# Reshaping a minibinder against a chorismate mutase domain

Our target was a chorismate mutase domain-containing protein from Methanobacteriales. The site lay mostly along its helices, where hydrophobic side chains mingled with charged ones.

Target sequence: MDRAEALQLLEESRKKIDILDEEIIKLIKERTSLASDILKAKLVLGMEIHDPEREEFIHHKIREIAVEQGIDEDSLTQIIMILTDMSKKEQQKIQGGKRYGKH

We began with a 90-residue, two-helix minibinder that could not be placed reliably on the target.

Starting sequence: QLTLEEKMIIARMIISRMEFYLNMLQREVRRYRRRRRSGGGGDDDEDEELMYFVQRTMKILRRLMKRARRIYRRLRREARRQRRRRRQQQ

Structure prediction before any mutation:
């Protein structure tokens, strides 16, 4: 393999990672937009809107996987907080728990 | 910027949470349908529209989970490759 071929392979690998970054952002947006649909579905079925025991169970399992993979726990906590906050803000707009346009 | 491993965790959280909601919604739809059949209820268009909305939400959840699983596997592969290169350089 000559140097030009090696540089081309490295460039192609970087492009794959860039595409994956865009897809992760899209996943986060779609997850956040589903908060309203999930809330409405819970209301239709007469289910509890908030289930803190289930939330803790999911976070505990994710923490176990992160430790197994050697991922920094502070970074994991920040990721969980950001995703949770985004979902809470979307649900609050639907429920009207905070006055619309308050600032 | 986020590491590949941190991106993997984001995808994994999306998968786990959506899988939980999908399983929950599936169980409750089955319970709702059994109650309607037993009650011999009349024609109720509002209930059918609401149930259509729930089923549409379940379809969207399945689609998101499938995409998230694909992205997770691709990220995991790249993260493993990157870790091996770092160890070989030490």
């Amino acid at each position: 393999m000559d140097r030009a071929e090696a540089l081309q392979l490295l460039e192609e690998s970087r492009k794959k990672i860039d595409i994956l970054d865009e897809e992760i952002i899209k996943l986060i947006k779609e997850r956040t937009s589903l908060a309203s649909d999930i809330l409405k579905a819970k209301l239709v079925l007469g289910m509890e809107i908030h289930d803190p025991e289930r939330e803790e169970f999911i976070h505990h399992k994710i923490r176990e996987i992160a430790v197994e993979q050697g991922i920094d726990e502070d970074s994991l906590t920040q990721i969980i907080m950001i995703l949770t906050d985004m979902s809470k803000k979307e649900q609050q707009k639907i429920q009207g728990g905070k006055r619309y346009g308050k600032h | 910027q986020l590491t590949l491993e941190e991106k993997m965790i984001i995808a994994r959280m999306i998968i786990s949470r959506m899988e939980f909601y999908l399983n929950m919604l599936q169980r409750e739809v089955r319970r709702y349908r059994r109650r309607r059949r037993s009650g011999g209820g009349g024609d109720d268009d509002e209930d059918e529209e609401l149930m259509y909305f729930v089923q549409r939400t379940m379809k969207i959840l399945r689609r998101l989970m499938k995409r998230a699983r694909r992205i997770y596997r691709r990220l995991r592969r790249e993260a493993r490759r990157q870790r091996r290169r770092r160890r070989q350089q030490q």

Every structure and every change in binding described here was computed, with nothing measured.

## Trial 1: Arg12→Tyr/Ser16→Trp/Ile71→Lys

The first trial put aromatics on the binder's first helix and a lysine on its second, with no dependable contacts to start from. It scored about level with the start, which remained the incumbent, our running best. Its placement was still too uncertain to interpret.

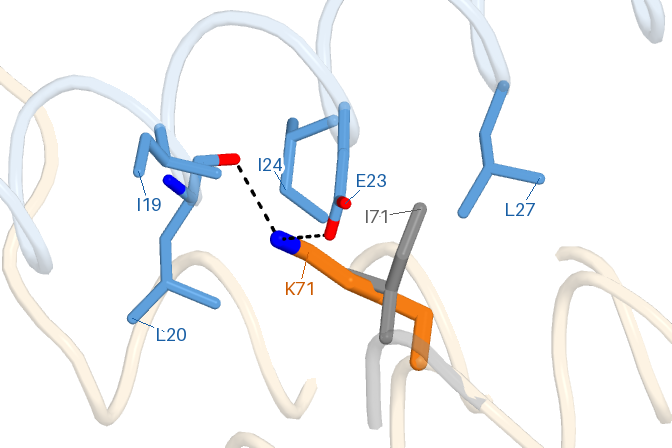
Binder Ile71→Lys, with the old side chain gray, the new one orange, and target residues including Glu23, Ile24 and Leu27 blue. The close-ups each come from a single predicted structure, whose polar contacts are dashed; the text follows the consensus of the predictions, so the two can differ.

## Trial 2: Glu6→Leu

Next, Glu6, early in the first helix and with unknown partners, became leucine. This design was predicted to bind better and became the incumbent. A definite pose emerged, with Leu6 against target Ile79. A hydrophobic neighbor probably suited leucine better than glutamate, whose charge is costly to bury.

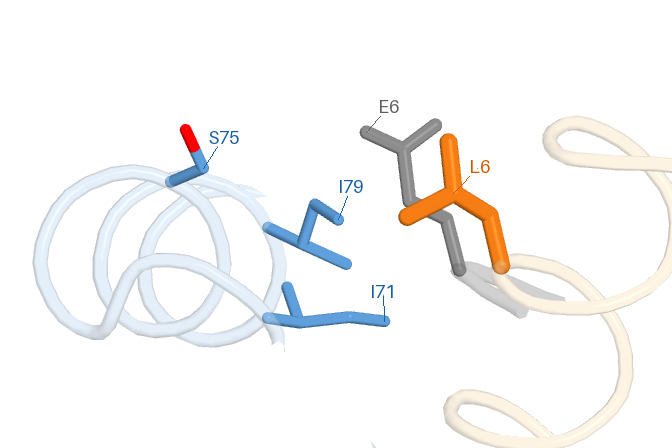
Binder Glu6→Leu beside target Ile71, Ser75 and Ile79.

## Trial 3: Leu64→Arg

On the second helix, Leu64 rested against target Glu30 before becoming arginine. The variant was expected to be a weaker binder, and its pose became uncertain. Although arginine can pair with glutamate, this spot may have needed leucine's compact, nonpolar shape.

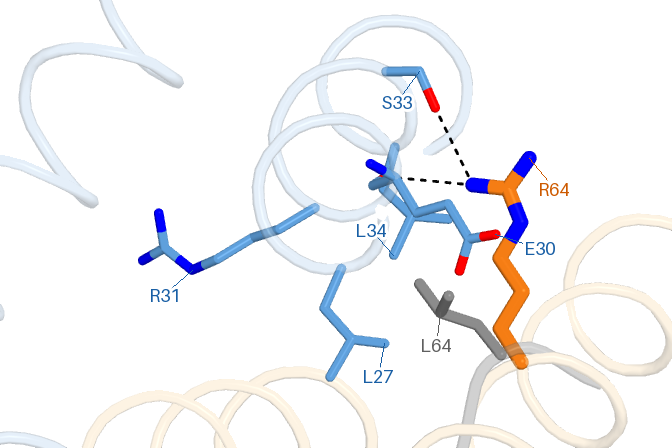
Binder Leu64→Arg among target Leu27, Glu30, Arg31 and Leu34.

## Trial 4: Tyr21→Asp

Aspartate replaced first-helix Tyr21, which touched target Ile38 and Arg54 and hydrogen-bonded to the latter. The result was predicted to bind far more tightly and took over as incumbent.

Asp21 formed salt bridges with target Arg31 and Arg54, suggesting that this basic patch preferred a small acid to a bulky ring. Packing also shifted elsewhere: binder Met13, Arg17 and Val29 gained contacts, while Ile10 and Ile14 lost some.

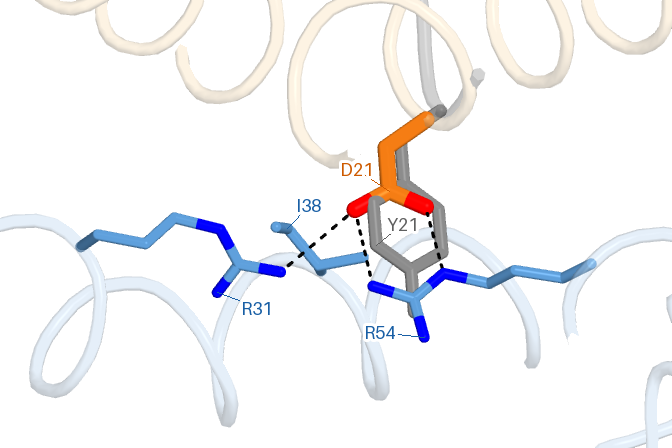
Binder Tyr21→Asp with target Arg31, Ile38 and Arg54.

## Trial 5: Met24→Gln

One turn along, Met24 lay against target Lys42 and Met47. With glutamine there, the design scored above the incumbent and was carried forward.

Gln24 kept the Met47 contact and hydrogen-bonded to target Lys42 and Asp51, while binder Asp21 gained a salt bridge to that same lysine. The amide probably satisfied polar partners that methionine could not.

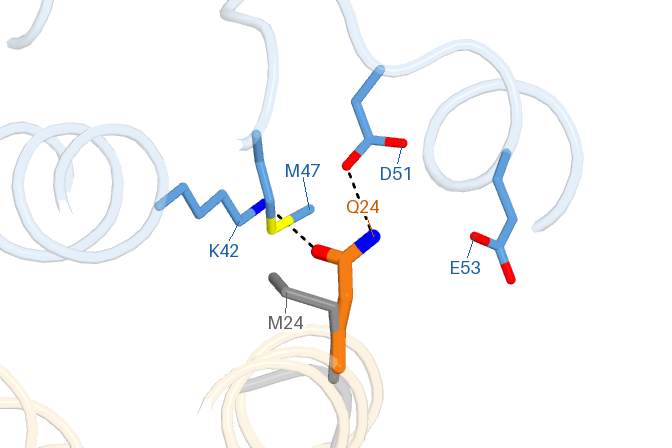
Binder Met24→Gln near target Lys42, Met47 and Asp51.

## Trial 6: Gln1→Gly

At the binder's tip, Gln1 had no lasting partner and became glycine. Predicted binding was essentially unchanged, so the incumbent stayed. Glycine found no partner either, as one might expect outside the interface.

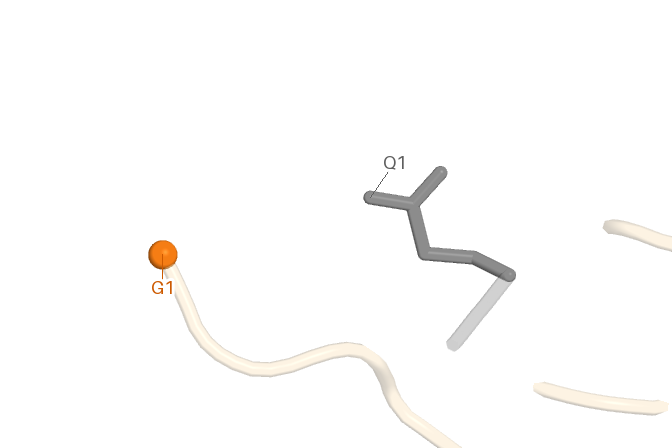
Binder Gln1→Gly, with the old binder overlaid on the new pose and no target residue near enough to draw.

## Trial 7: Arg12→Leu/Arg17→Lys/Leu75→Val

On the first helix, Arg12 touched target Ile65 and paired with Glu68. Binder Arg17 met target Ile58 and Leu83, close to the like charges of Arg31 and Arg54. On the second helix, Leu75 touched target Leu20 and Ile24. Replacing all three gave a design predicted to bind more weakly.

The Glu68 salt bridge disappeared, along with these positions' contacts to Leu83 and Ile24. Any of those losses might have mattered, but the trial could not separate them.

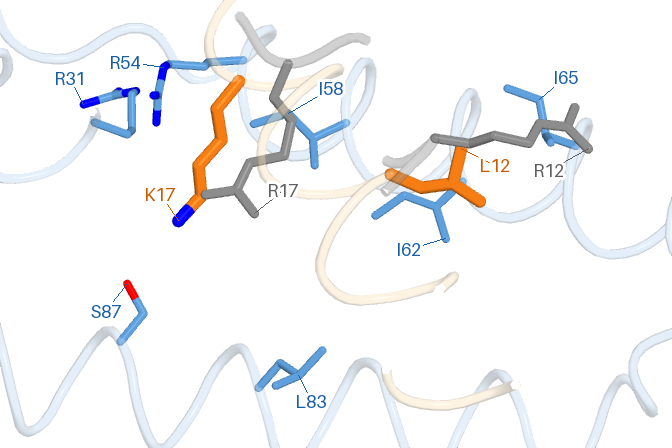
Binder Arg17→Lys/Arg12→Leu with target Arg54, Ile58, Ile65 and Leu83.

## Trial 8: Leu75→Phe

Now Leu75 alone changed, presenting a ring to target Leu20 and Ile24. The design scored alongside the incumbent and was not kept. Phenylalanine reached the same partners, so its extra bulk apparently added little.

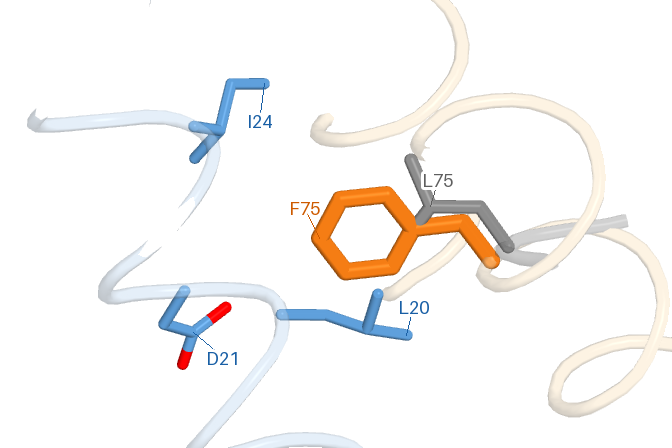
Binder Leu75→Phe beside target Leu20, Asp21 and Ile24.

## Trial 9: Phe20→Leu

Phe20, on the first helix, lay across target Glu53, Arg54 and Phe57. With leucine in its place, the design was predicted to bind far worse.

Leu20 reached only Arg54, and binder Arg27 lost its salt bridge to target Glu53. The broad aromatic face probably covered this surface in a way that a smaller, branched side chain could not.

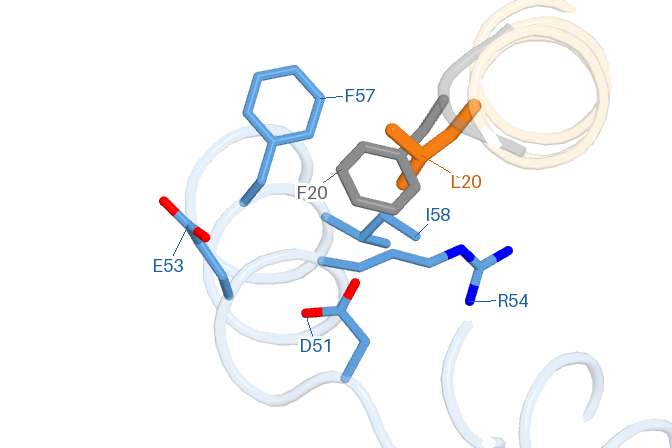
Binder Phe20→Leu with target Glu53, Arg54 and Phe57.

## Trial 10: Leu50→Glu/Arg74→Lys/Leu75→Val

These replacements all fell on the second helix. Leu50 touched target Val44, Arg74 met target Leu20 and paired with Glu23, and Leu75 touched target Leu20 and Ile24. The variant was about as likely to bind, by the model, and the incumbent stood.

Glu50 and Lys74 preserved their predecessors' contacts, while Val75 lost target Ile24. That tolerance hinted that valine alone did not explain trial 7.

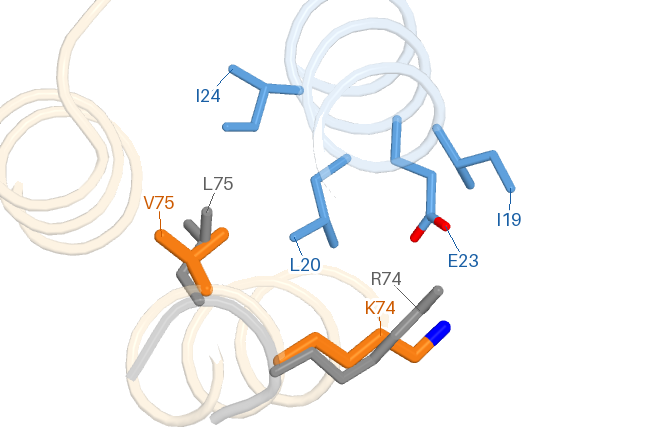
Binder Arg74→Lys/Leu75→Val near target Leu20, Glu23 and Ile24.

## Trial 11: Phe20→Tyr

This replacement added a hydroxyl to the ring facing target Glu53, Arg54 and Phe57. Predicted binding held steady, and phenylalanine stayed.

Tyr20 retained Arg54 and Phe57 and hydrogen-bonded to the Arg54 backbone. Losses elsewhere, including binder Gln24's hydrogen bond to target Lys42, may have offset that gain.

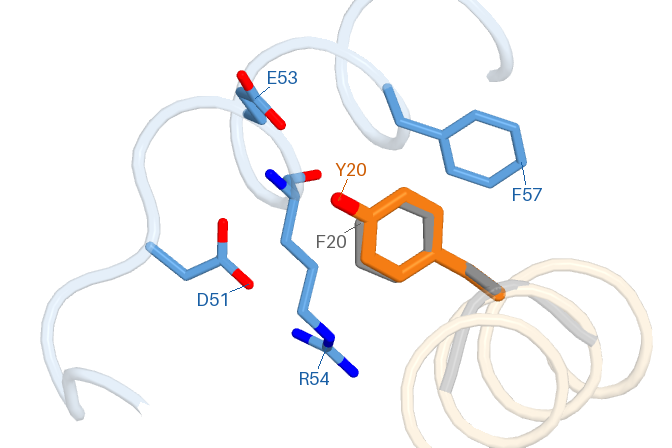
Binder Phe20→Tyr beside target Glu53, Arg54 and Phe57.

## Trial 12: Ile9→Val/Phe20→Leu/Leu25→Val

Three first-helix residues shrank: Ile9, which touched target Ile65, Gln69 and Leu76; Phe20, against target Glu53, Arg54 and Phe57; and Leu25, against target Ala41. The combination scored below the incumbent.

Val9 added target Ile71, Val25 moved to target Leu45, and Leu20 lost target Glu53. Given trial 9, removing the ring was the likeliest cause.

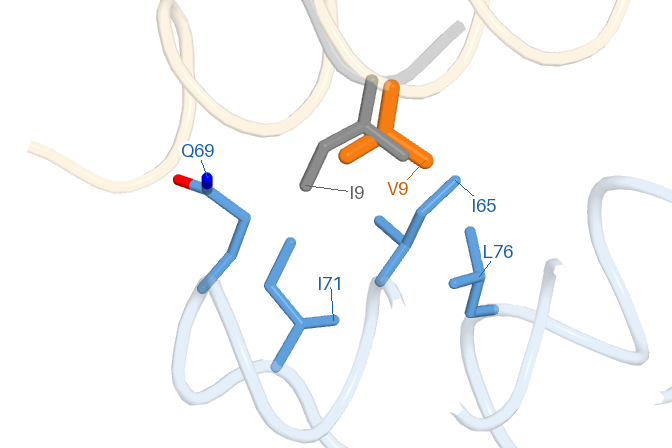
Binder Ile9→Val among target Ile65, Gln69, Ile71 and Leu76.

## Trial 13: Arg17→Asn/Ile71→Met/Leu75→Trp

Before these replacements, binder Arg17 touched target Ile58 and Leu83, binder Ile71 met target Glu23, Ile24 and Leu27, and binder Leu75 met target Leu20 and Ile24. The variant was expected to be a comparable binder and was set aside.

Asn17 only grazed the target, Met71 lost Ile24, and Trp75 hydrogen-bonded to Glu23. Removing a positive charge near the target's arginines might have compensated for lost packing.

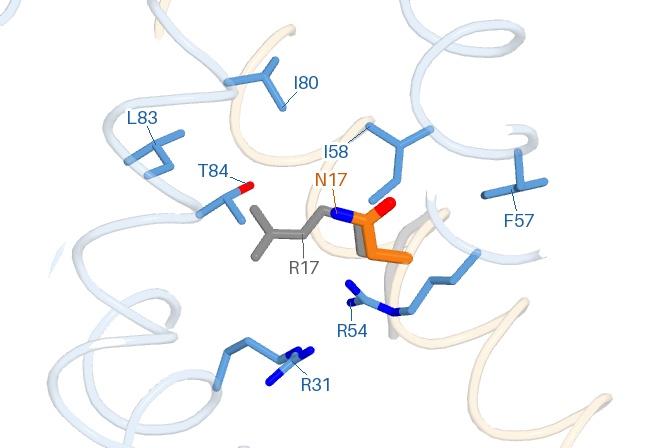
Binder Arg17→Asn with target Arg31, Arg54, Phe57 and Ile58.

## Trial 14: Ile71→Val

Binder Ile71, against target Glu23, Ile24 and Leu27, was shortened by one carbon. The design scored much like the incumbent, which remained. Valine gave up Ile24, suggesting that this contact was dispensable.

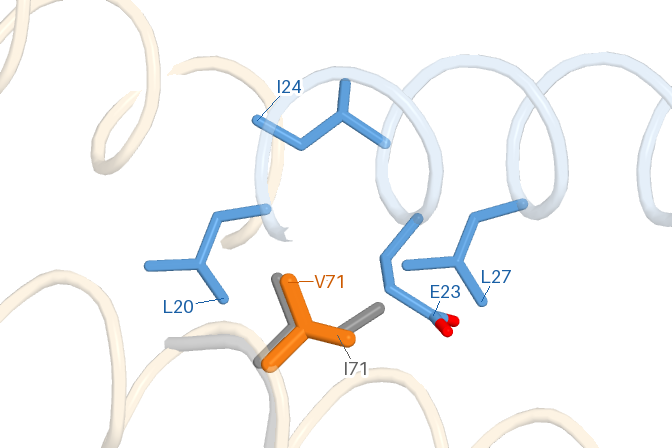
Binder Ile71→Val near target Glu23, Ile24 and Leu27.

## Trial 15: Glu78→Asp

Farther along the second helix, Glu78 touched target Lys16. Aspartate made the design less likely to bind, by the model. Despite carrying the same charge, Asp78 held no consistent contact, probably for lack of reach. Binder Leu4 and Ile71 also lost packing.

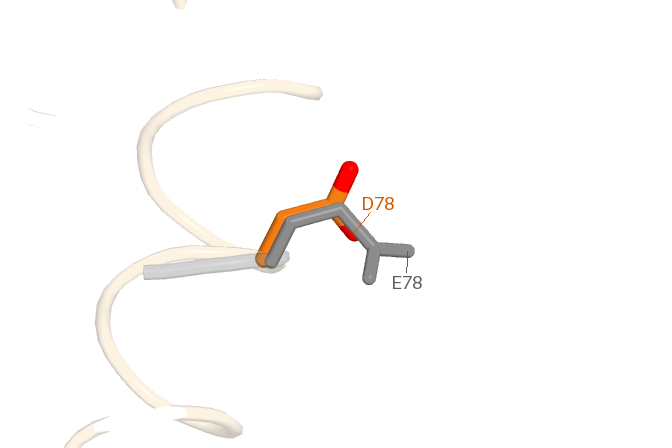
Binder Glu78→Asp, with the old binder overlaid on the new pose and no target residue within drawing distance.

## Trial 16: Lys7→Met/Ile9→Ala/Ala11→Val

On the first helix, Lys7 paired with target Asp21 and touched Ile24. Binder Ile9 met target Ile65, Gln69 and Leu76, while binder Ala11 had no regular partner. With all three replaced, the design was predicted to bind more tightly and became the incumbent.

Met7 gave up the salt bridge but spread across target Ile17, Leu20, Asp21 and Ile24. Val11 reached target Ile24, and Ala9 kept only target Leu76. Added hydrophobic packing plausibly outweighed the losses, though no single replacement could be credited.

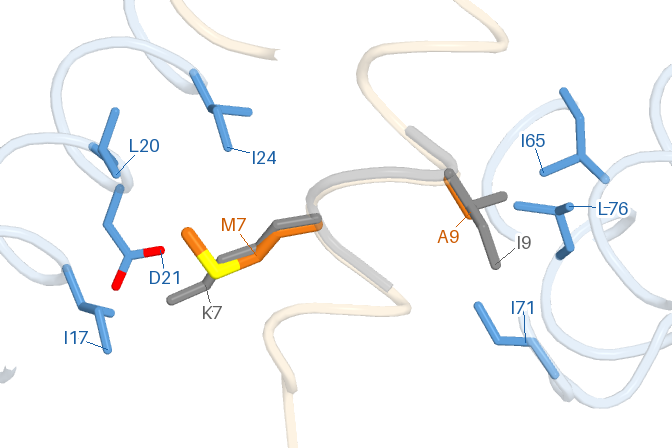
Binder Lys7→Met/Ile9→Ala with target Ile17, Leu20, Asp21, Ile24 and Leu76.

## What the target asked of a binder

That last design was the best overall, scoring far above the start with a confidently modelled interface. It carried Glu6→Leu/Lys7→Met/Ile9→Ala/Ala11→Val/Tyr21→Asp/Met24→Gln.

Final sequence: QLTLELMMAIVRMIISRMEFDLNQLQREVRRYRRRRRSGGGGDDDEDEELMYFVQRTMKILRRLMKRARRIYRRLRREARRQRRRRRQQQ

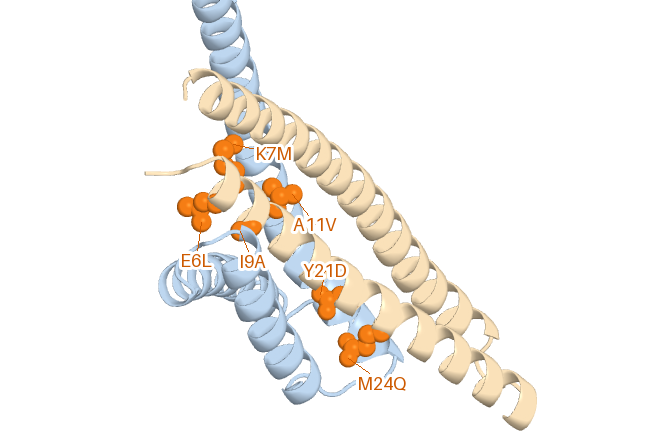
The final complex, with the target pale blue, the binder pale orange, and side chains that differ from the start as orange spheres.

The predictions favored a first helix that began with hydrophobic contacts: leucine at 6 against target Ile79 and, tested only as a group, Met7, Ala9 and Val11. Farther along, they favored an aromatic ring at 20 against target Arg54 and Phe57, aspartate at 21 among target Arg31, Lys42 and Arg54, and glutamine at 24 beside target Asp51.

On the second helix, they favored leucine at 64 and glutamate's reach at 78, while binder positions 71 and 75 tolerated several hydrophobic shapes. The choices to avoid, by these predictions, were glutamate at 6, arginine at 64, a shorter acid at 78 and, above all, giving up the ring at 20 or the acid at 21.